# Side-chain changes in a minibinder against a DUF488 protein

A tyrosine stands out on one helix of the target, a bacterial DUF488 domain-containing protein, offering both a flat ring and a hydroxyl group. Around it lie phenylalanines, histidines, a leucine and a few charged residues.

Target sequence: MNVFTIGFSQKSAEQFFKLLTENKVKKLIDIRLNNKSQLAGFANAKHLPYFLKLHNIEYEYKLELAPSKELLNGYKDKTISWEGYIKVYNKLLIDRNVLNDISIDDLDSIVLLCSEPTAEQCHRRLLSEYLAKYFNNITIKHL

Starting minibinder, 78 residues: NELQETFNKLLDEAYPYAEKYESGDITEEDKKIMKEKAKELFDFVVKNGGLGPFVGDDRIYEFFFVFAEVDEEYDFHQ

Modelled complex:
Amino acid sequence: MNVFTIGFSQKSAEQFFKLLTENKVKKLIDIRLNNKSQLAGFANAKHLPYFLKLHNIEYEYKLELAPSKELLNGYKDKTISWEGYIKVYNKLLIDRNVLNDISIDDLDSIVLLCSEPTAEQCHRRLLSEYLAKYFNNITIKHL
Amino acid sequence: NELQETFNKLLDEAYPYAEKYESGDITEEDKKIMKEKAKELFDFVVKNGGLGPFVGDDRIYEFFFVFAEVDEEYDFHQ
């Protein structure tokens, strides 16, 4: 089964939704700490669920999958390295027991949303890799 | 095809109300009609499996972006 990740930065609405529909994404899981930034445009929580519904894609916001405010600020302020970010974020996933509420059936054709244009230094990649460690037959694709 | 023609017609009928809002010319009667057109367009698109079957038209994003400002209480989740 396929698990996708996507970021909205540096994409038009047309580019963003085309990536989702071409890959037959069924559900977008929003894992942002702040999903109401006015800088998000079409990805602001005010608009995104309606645009997704127009594409026959479900929306769910899962704050428990976001980095903590301290972690996010520490990384933005460069007081935490990317290596340190990885360690802290992966510990948050364990401490929050995020797998307890996830079944394998919930993962088929989902996309994990954050803001960054690429996945290399984003918690969306870390979460996708965490899911693939504990669930069988997951293929990860970063859009 | 008939579905594409219906989509184009519904969007052509709805989009002028977004222009009225942006120009400041929108009346309360216009808002009532805009709500009716928004529902008709939204329900048609959802009923037909979303926007994927249709040739794209960026006006749909502009229309619903504006409509969300006009009618904050409207709920498309029915």

Every structure described here was modelled, and every binding outcome was predicted from those models rather than measured. Each variant was made from the best design up to that point, called the baseline, and compared with it.

## L51N/E69R

The first variant replaced the binder's loop residue L51 with asparagine and reversed the charge of E69 in helix 3. Neither old residue had assignable contacts, because the starting design could not be placed reliably on the target. The pair was predicted to be neutral and was not kept. The placement remained uncertain, leaving no contacts to interpret.

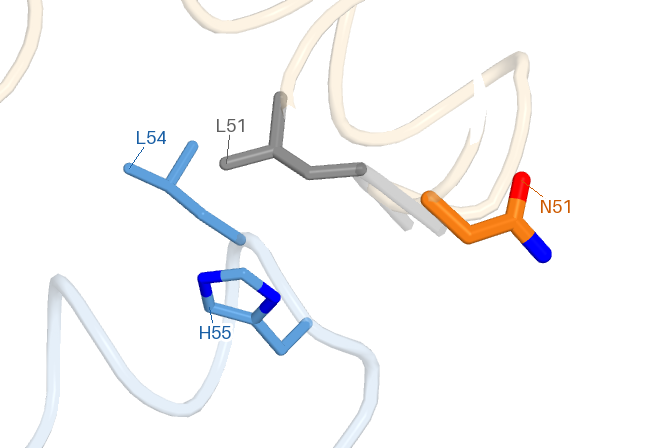
L51N near target L54 and H55, with the old side chain gray, the new one orange and target residues blue. Throughout, dashed lines are the polar contacts of just the one model drawn; the text goes by what most predictions agree on, which may be fewer bonds.

## D58N/A68L

Two changes in helix 3 of the same unplaced design removed the charge of D58 and enlarged A68 to leucine. Predicted binding was stronger, and this variant became the baseline. N58 now grazed target E14, while L68 lay against target H47 and Y50. Removing an acid near a glutamate may have eased repulsion, and leucine may have added nonpolar contact, but this comparison could not separate the effects.

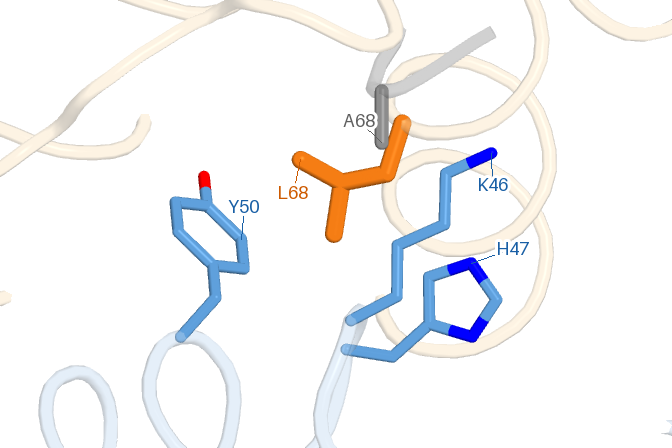
A68L with target K46, H47 and Y50.

## F76Y/Q78W

At the binder's C-terminus, F76 became tyrosine and Q78 became tryptophan. Neither had been in consistent contact with the target. The modelled interaction was about as strong as before, so the baseline stood. Y76 remained unengaged and W78 only brushed target Y50, probably burying too little surface to matter.

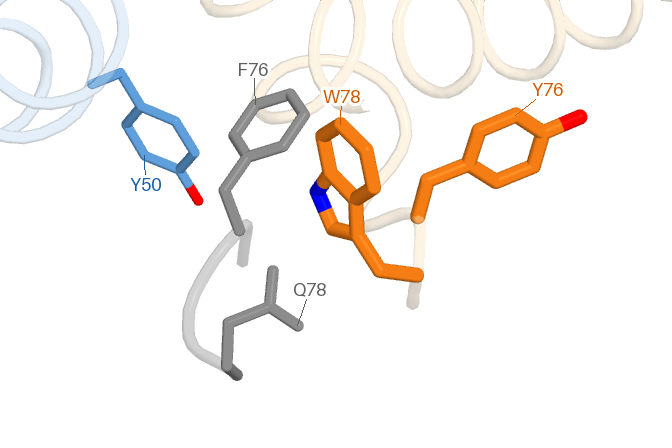
F76Y/Q78W with target Y50, the old binder superimposed on the new pose.

## F42I

Isoleucine replaced F42 in binder helix 2, whose ring had rested against target Y50, K53 and L54. The change was predicted to diminish binding and was dropped. The binder no longer had a dependable position on the target. A beta-branched side chain may be a poor substitute for a flat ring beside Y50.

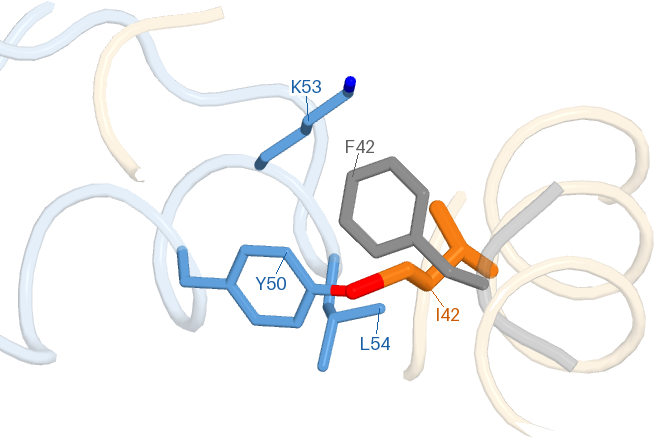
F42I with target Y50, K53 and L54.

## Y74E

Y74, in binder helix 3, had no lasting contact with the target and was changed to glutamate. The modelled interaction got stronger, and Y74E was carried forward. E74 also stayed out of the interface. Elsewhere, binder L68 reached target F51, and binder E69 lost a hydrogen bond to target H47. These mixed shifts did not clearly explain the gain.

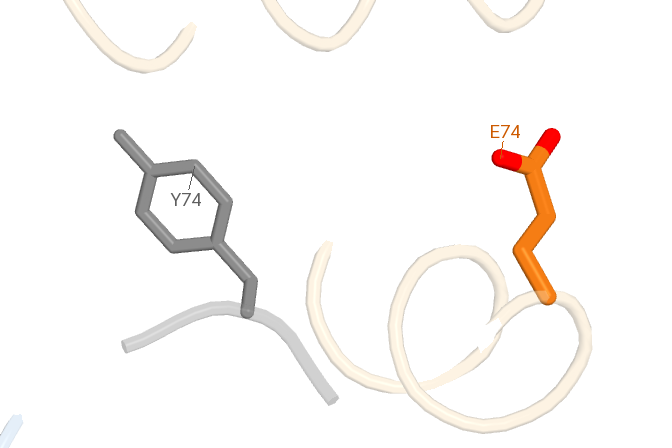
Y74E, with the old binder overlaid on the new pose and no target residue close enough to draw.

## V45F

V45 in binder helix 2, which sat against target L54, was enlarged to phenylalanine. Predicted binding was far weaker, and valine stayed. F45 still met L54, and binder E69 regained its hydrogen bond to target H47, so lost contacts were not an evident cause. The ring may have been too bulky for the space around valine.

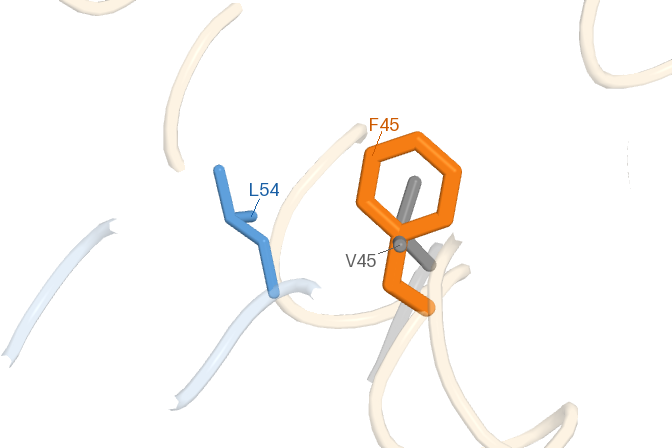
V45F beside target L54.

## V46K/F65A

Lysine replaced V46, a helix 2 residue touching target K53, and alanine replaced F65, a helix 3 residue covering target G41 and H47. By the model, this variant was much less likely to bind, and it was discarded.

K46 kept contact with K53 and hydrogen-bonded to its backbone and to target N56, but A65 only skimmed target H47 and F51. Binder L68 also parted from target F51, and binder E72 from target K46. Lost packing plausibly outweighed the new hydrogen bonds, although neither change was tested alone.

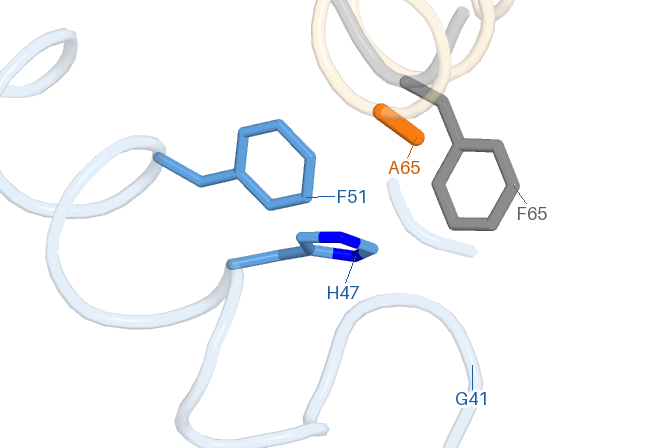
F65A with target G41, H47 and F51.

## L68G

Binder L68, then nestled against target H47, Y50 and F51, was reduced to glycine. The change was predicted to be deleterious, so leucine was retained. G68 hardly reached H47, and binder F64 lost contact with target Y50. New polar links, from binder N58 to target E14 and from binder E69 to target K46 and H47, did not compensate. Besides removing a side chain, glycine may have loosened helix 3.

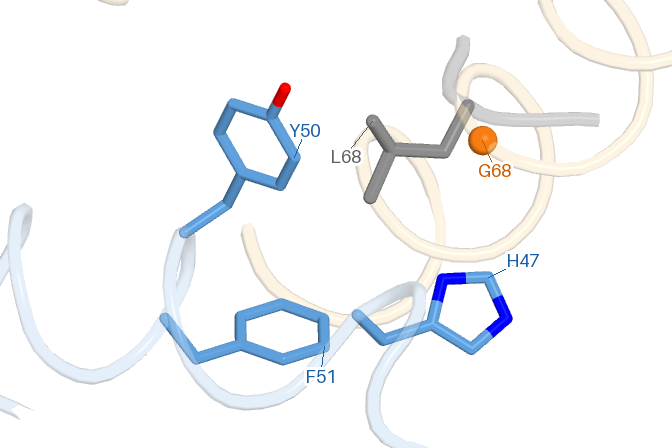
L68G with target H47, Y50 and F51.

## G56I

Isoleucine took the place of G56, a binder loop residue with no regular partner on the target. This was predicted to boost binding, and it joined the baseline. The contacts did not show why: I56 found no regular partner either, the backbone of binder G49 lost its hydrogen bond to target N56, and binder E72 lost its packing against target K46. One possibility is that replacing glycine stiffened the loop.

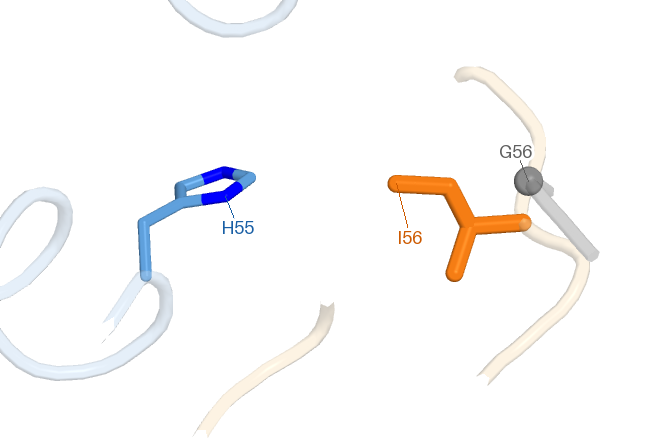
G56I near target H55.

## F42H

Binder F42, whose neighbours on the target were Y50, K53 and L54, was changed to histidine. Predicted binding was stronger, and the change was adopted.

H42 both leaned on Y50 and hydrogen-bonded to it. The bond from binder G49 to target N56 returned, binder N58 bonded to the backbone of target E14, and binder E69 formed a salt bridge with target K46. Meanwhile binder V45, V46 and L68 lost packing against target L54, K53 and F51, respectively. Taken with F42I, this suggested that the position suits a flat ring, especially one able to hydrogen-bond.

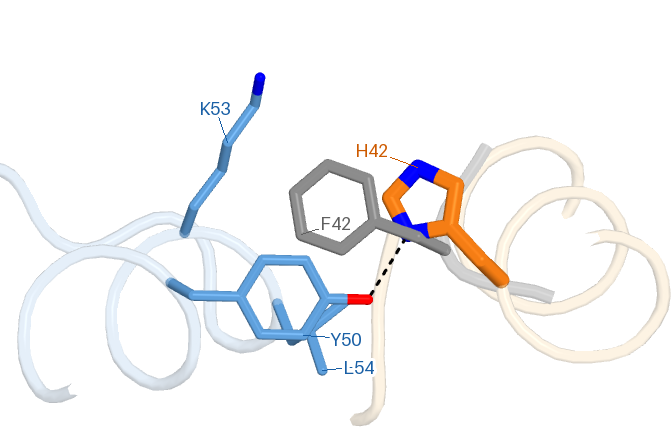
F42H with target Y50, K53 and L54.

## V45M/N58Y

Binder V45, now only lightly touching target L54, became methionine, and binder N58, which lay against target E14 and hydrogen-bonded with it, became tyrosine. The modelled interaction got much weaker, and neither change was kept.

M45 pressed against L54, while Y58 touched E14 without the hydrogen bonds. Binder F64 lost contact with target L54, and the salt bridge from binder E69 to target K46 disappeared. Crowding at position 45, the lost bonds at 58, or both could have been responsible.

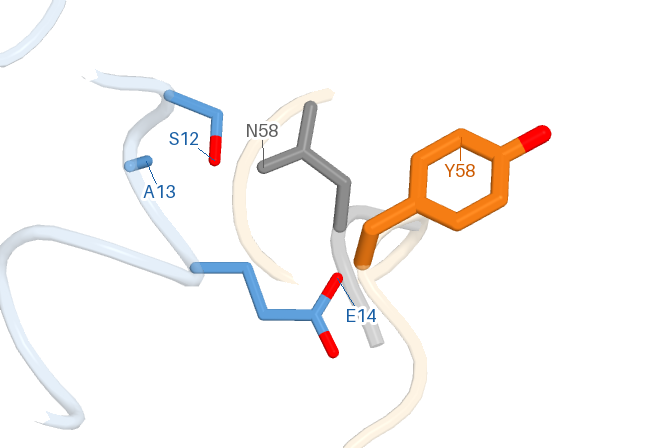
N58Y with target S12, A13 and E14.

## V45W

Binder V45, with its glancing contact to target L54, was next changed on its own to tryptophan. This was predicted to be strongly deleterious, and the baseline held. W45 lay against L54 and binder F65 reached target F51, but binder H42 lost its hold on target Y50, and binder G49 its bond to target N56. Every variant with a larger residue here had fared badly, suggesting that bulk disturbs the surrounding fit.

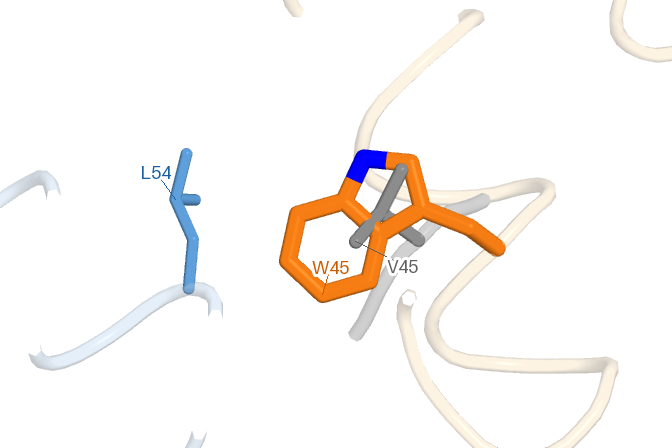
V45W beside target L54.

## L68A

Binder L68, in contact with target H47 and Y50, was returned to its original alanine. Predicted binding was essentially unchanged, and the baseline kept leucine. A68 made only faint contact with H47, so leucine's packing appeared dispensable at this stage. That pointed to helix flexibility as glycine's likely drawback, and hinted that D58N had mattered more in D58N/A68L, although the background had since changed.

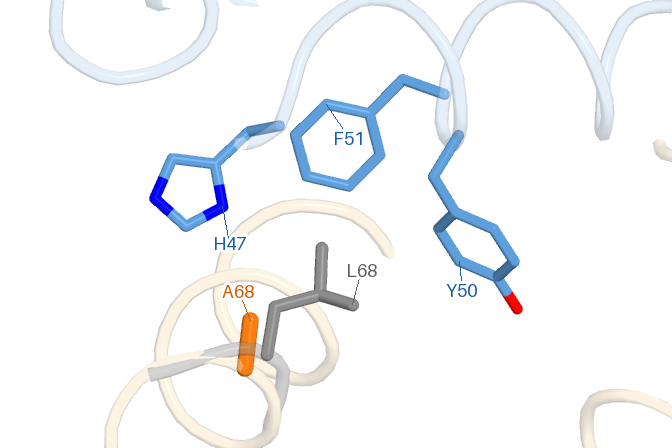
L68A with target H47, Y50 and F51.

## V55S

Serine replaced V55, a binder loop residue that did not consistently meet the target. The change was predicted to be neutral and was set aside. S55 was no more engaged than valine, which probably explains why the added polarity mattered little.

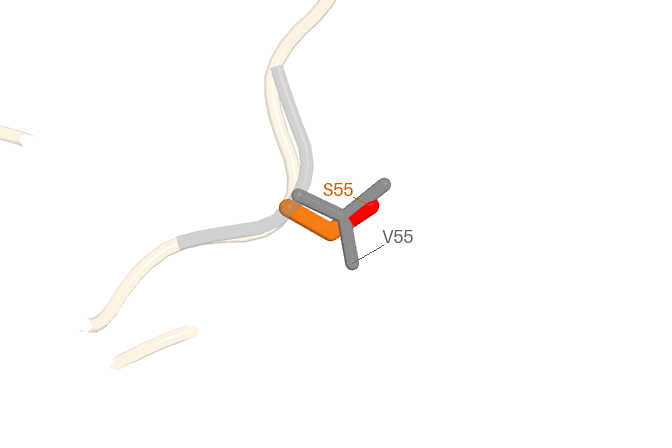
V55S, with no target residue near enough to draw.

## H77N

H77, at the end of binder helix 3 and without persistent target contacts, became asparagine. The model rated the variant about as likely to bind as the baseline, which stayed in place. N77 likewise found no partner, consistent with the indifference of this end to F76Y/Q78W.

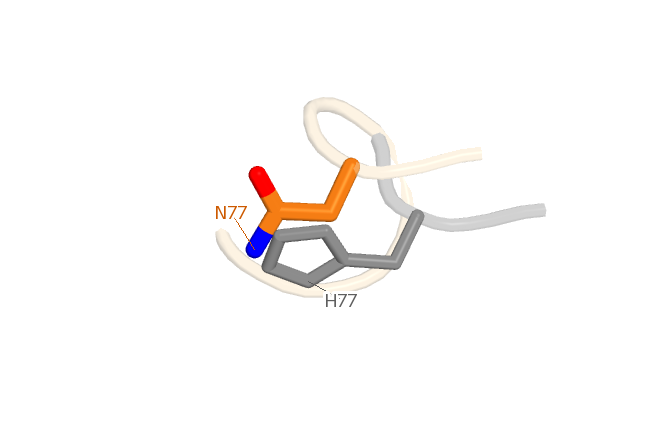
H77N, with no target residue within drawing range.

## Y61S

Y61 in binder helix 3 was shortened to serine. Its ring had been lodged among target A13, E14, F17, F51 and H55, and it had hydrogen-bonded to H55. Predicted binding was far weaker, and the variant was rejected. The binder could no longer be positioned with confidence. Serine retains a hydroxyl but presumably could not fill the pocket between these target helices.

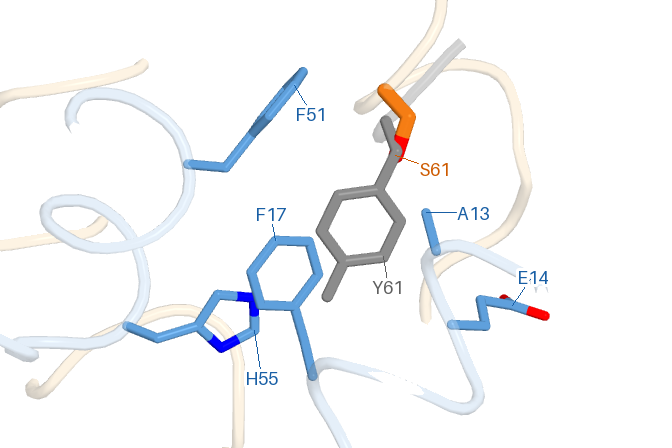
Y61S with target A13, E14, F17, F51 and H55.

## D57Y/Y61M

Tyrosine replaced binder loop residue D57, which just reached target E14, while methionine replaced Y61 in the pocket of target A13, E14, F17, F51 and H55. Together they were predicted to diminish binding sharply, and both were dropped. No reliable arrangement of the complex emerged. Methionine lacks tyrosine's ring and hydroxyl, but the loss of the aspartate could also have been to blame.

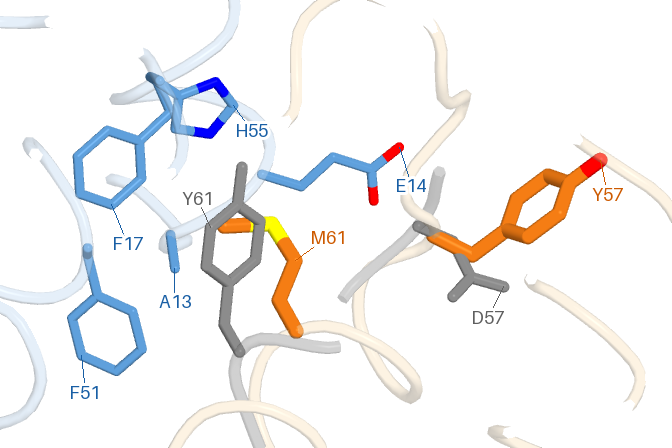
D57Y/Y61M laid onto the earlier design's pose, with target A13, E14, F17, F51 and H55.

## D57V

Binder D57, in marginal contact with target E14, was changed alone to valine. The modelled interaction got far weaker, so aspartate remained. The binder's placement again became uncertain, which so slight a contact could not explain. Aspartate just before a helix often caps its N-terminus, so D57 may support the start of helix 3, a role that neither valine nor tyrosine would fill well.

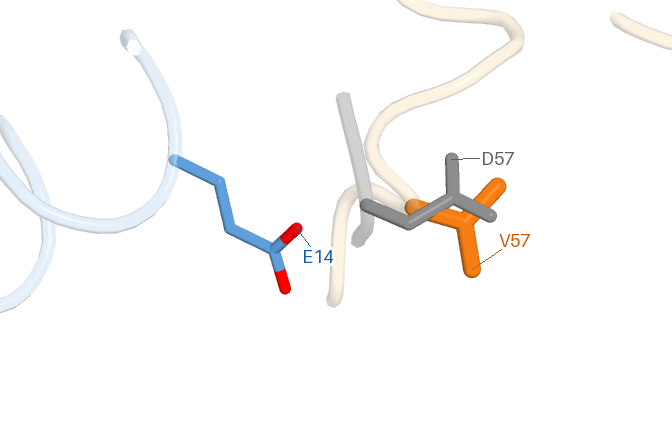
D57V laid onto the earlier design's pose, with target E14.

## The resulting design: F42H/G56I/D58N/A68L/Y74E

The best design overall was the baseline established by F42H. Its predicted binding was far stronger than that of the start, and its interface was modelled with confidence.

Final sequence: NELQETFNKLLDEAYPYAEKYESGDITEEDKKIMKEKAKELHDFVVKNGGLGPFVIDNRIYEFFFVFLEVDEEEDFHQ

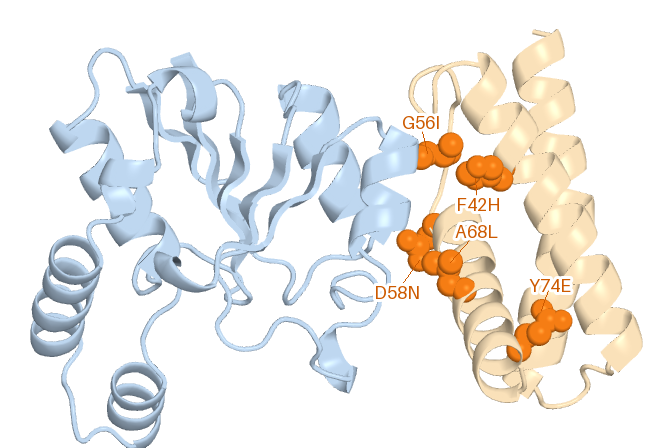
The final complex, with the target pale blue, the binder pale orange and side chains that differ from the start as orange spheres.

## What the target wants from a binder

The predictions favored an interface centred on binder helix 3, with a tyrosine at 61 filling the pocket of target A13, E14, F17, F51 and H55. Binder F64 covered target Y50, F51 and L54, and binder F65 covered target G41 and H47. Position 68 accepted either of the helix-forming residues leucine and alanine.

Around this core, the favored binder had a hydrogen-bonding ring at 42 for target Y50, a neutral amide at 58 for target E14, and glutamates at 69 and 72 for target K46. In its loop, G49 and L51 made backbone hydrogen bonds to target N56 and L54, respectively. The models also preferred isoleucine at 56, aspartate at 57 and glutamate at 74, despite little or no direct contact.

The predictions argued against enlarging binder V45, placing isoleucine at 42 or glycine at 68, and giving up D57 or Y61. Removing the ring of F65 or the amide of N58 also looked risky, though each was tested only alongside another change.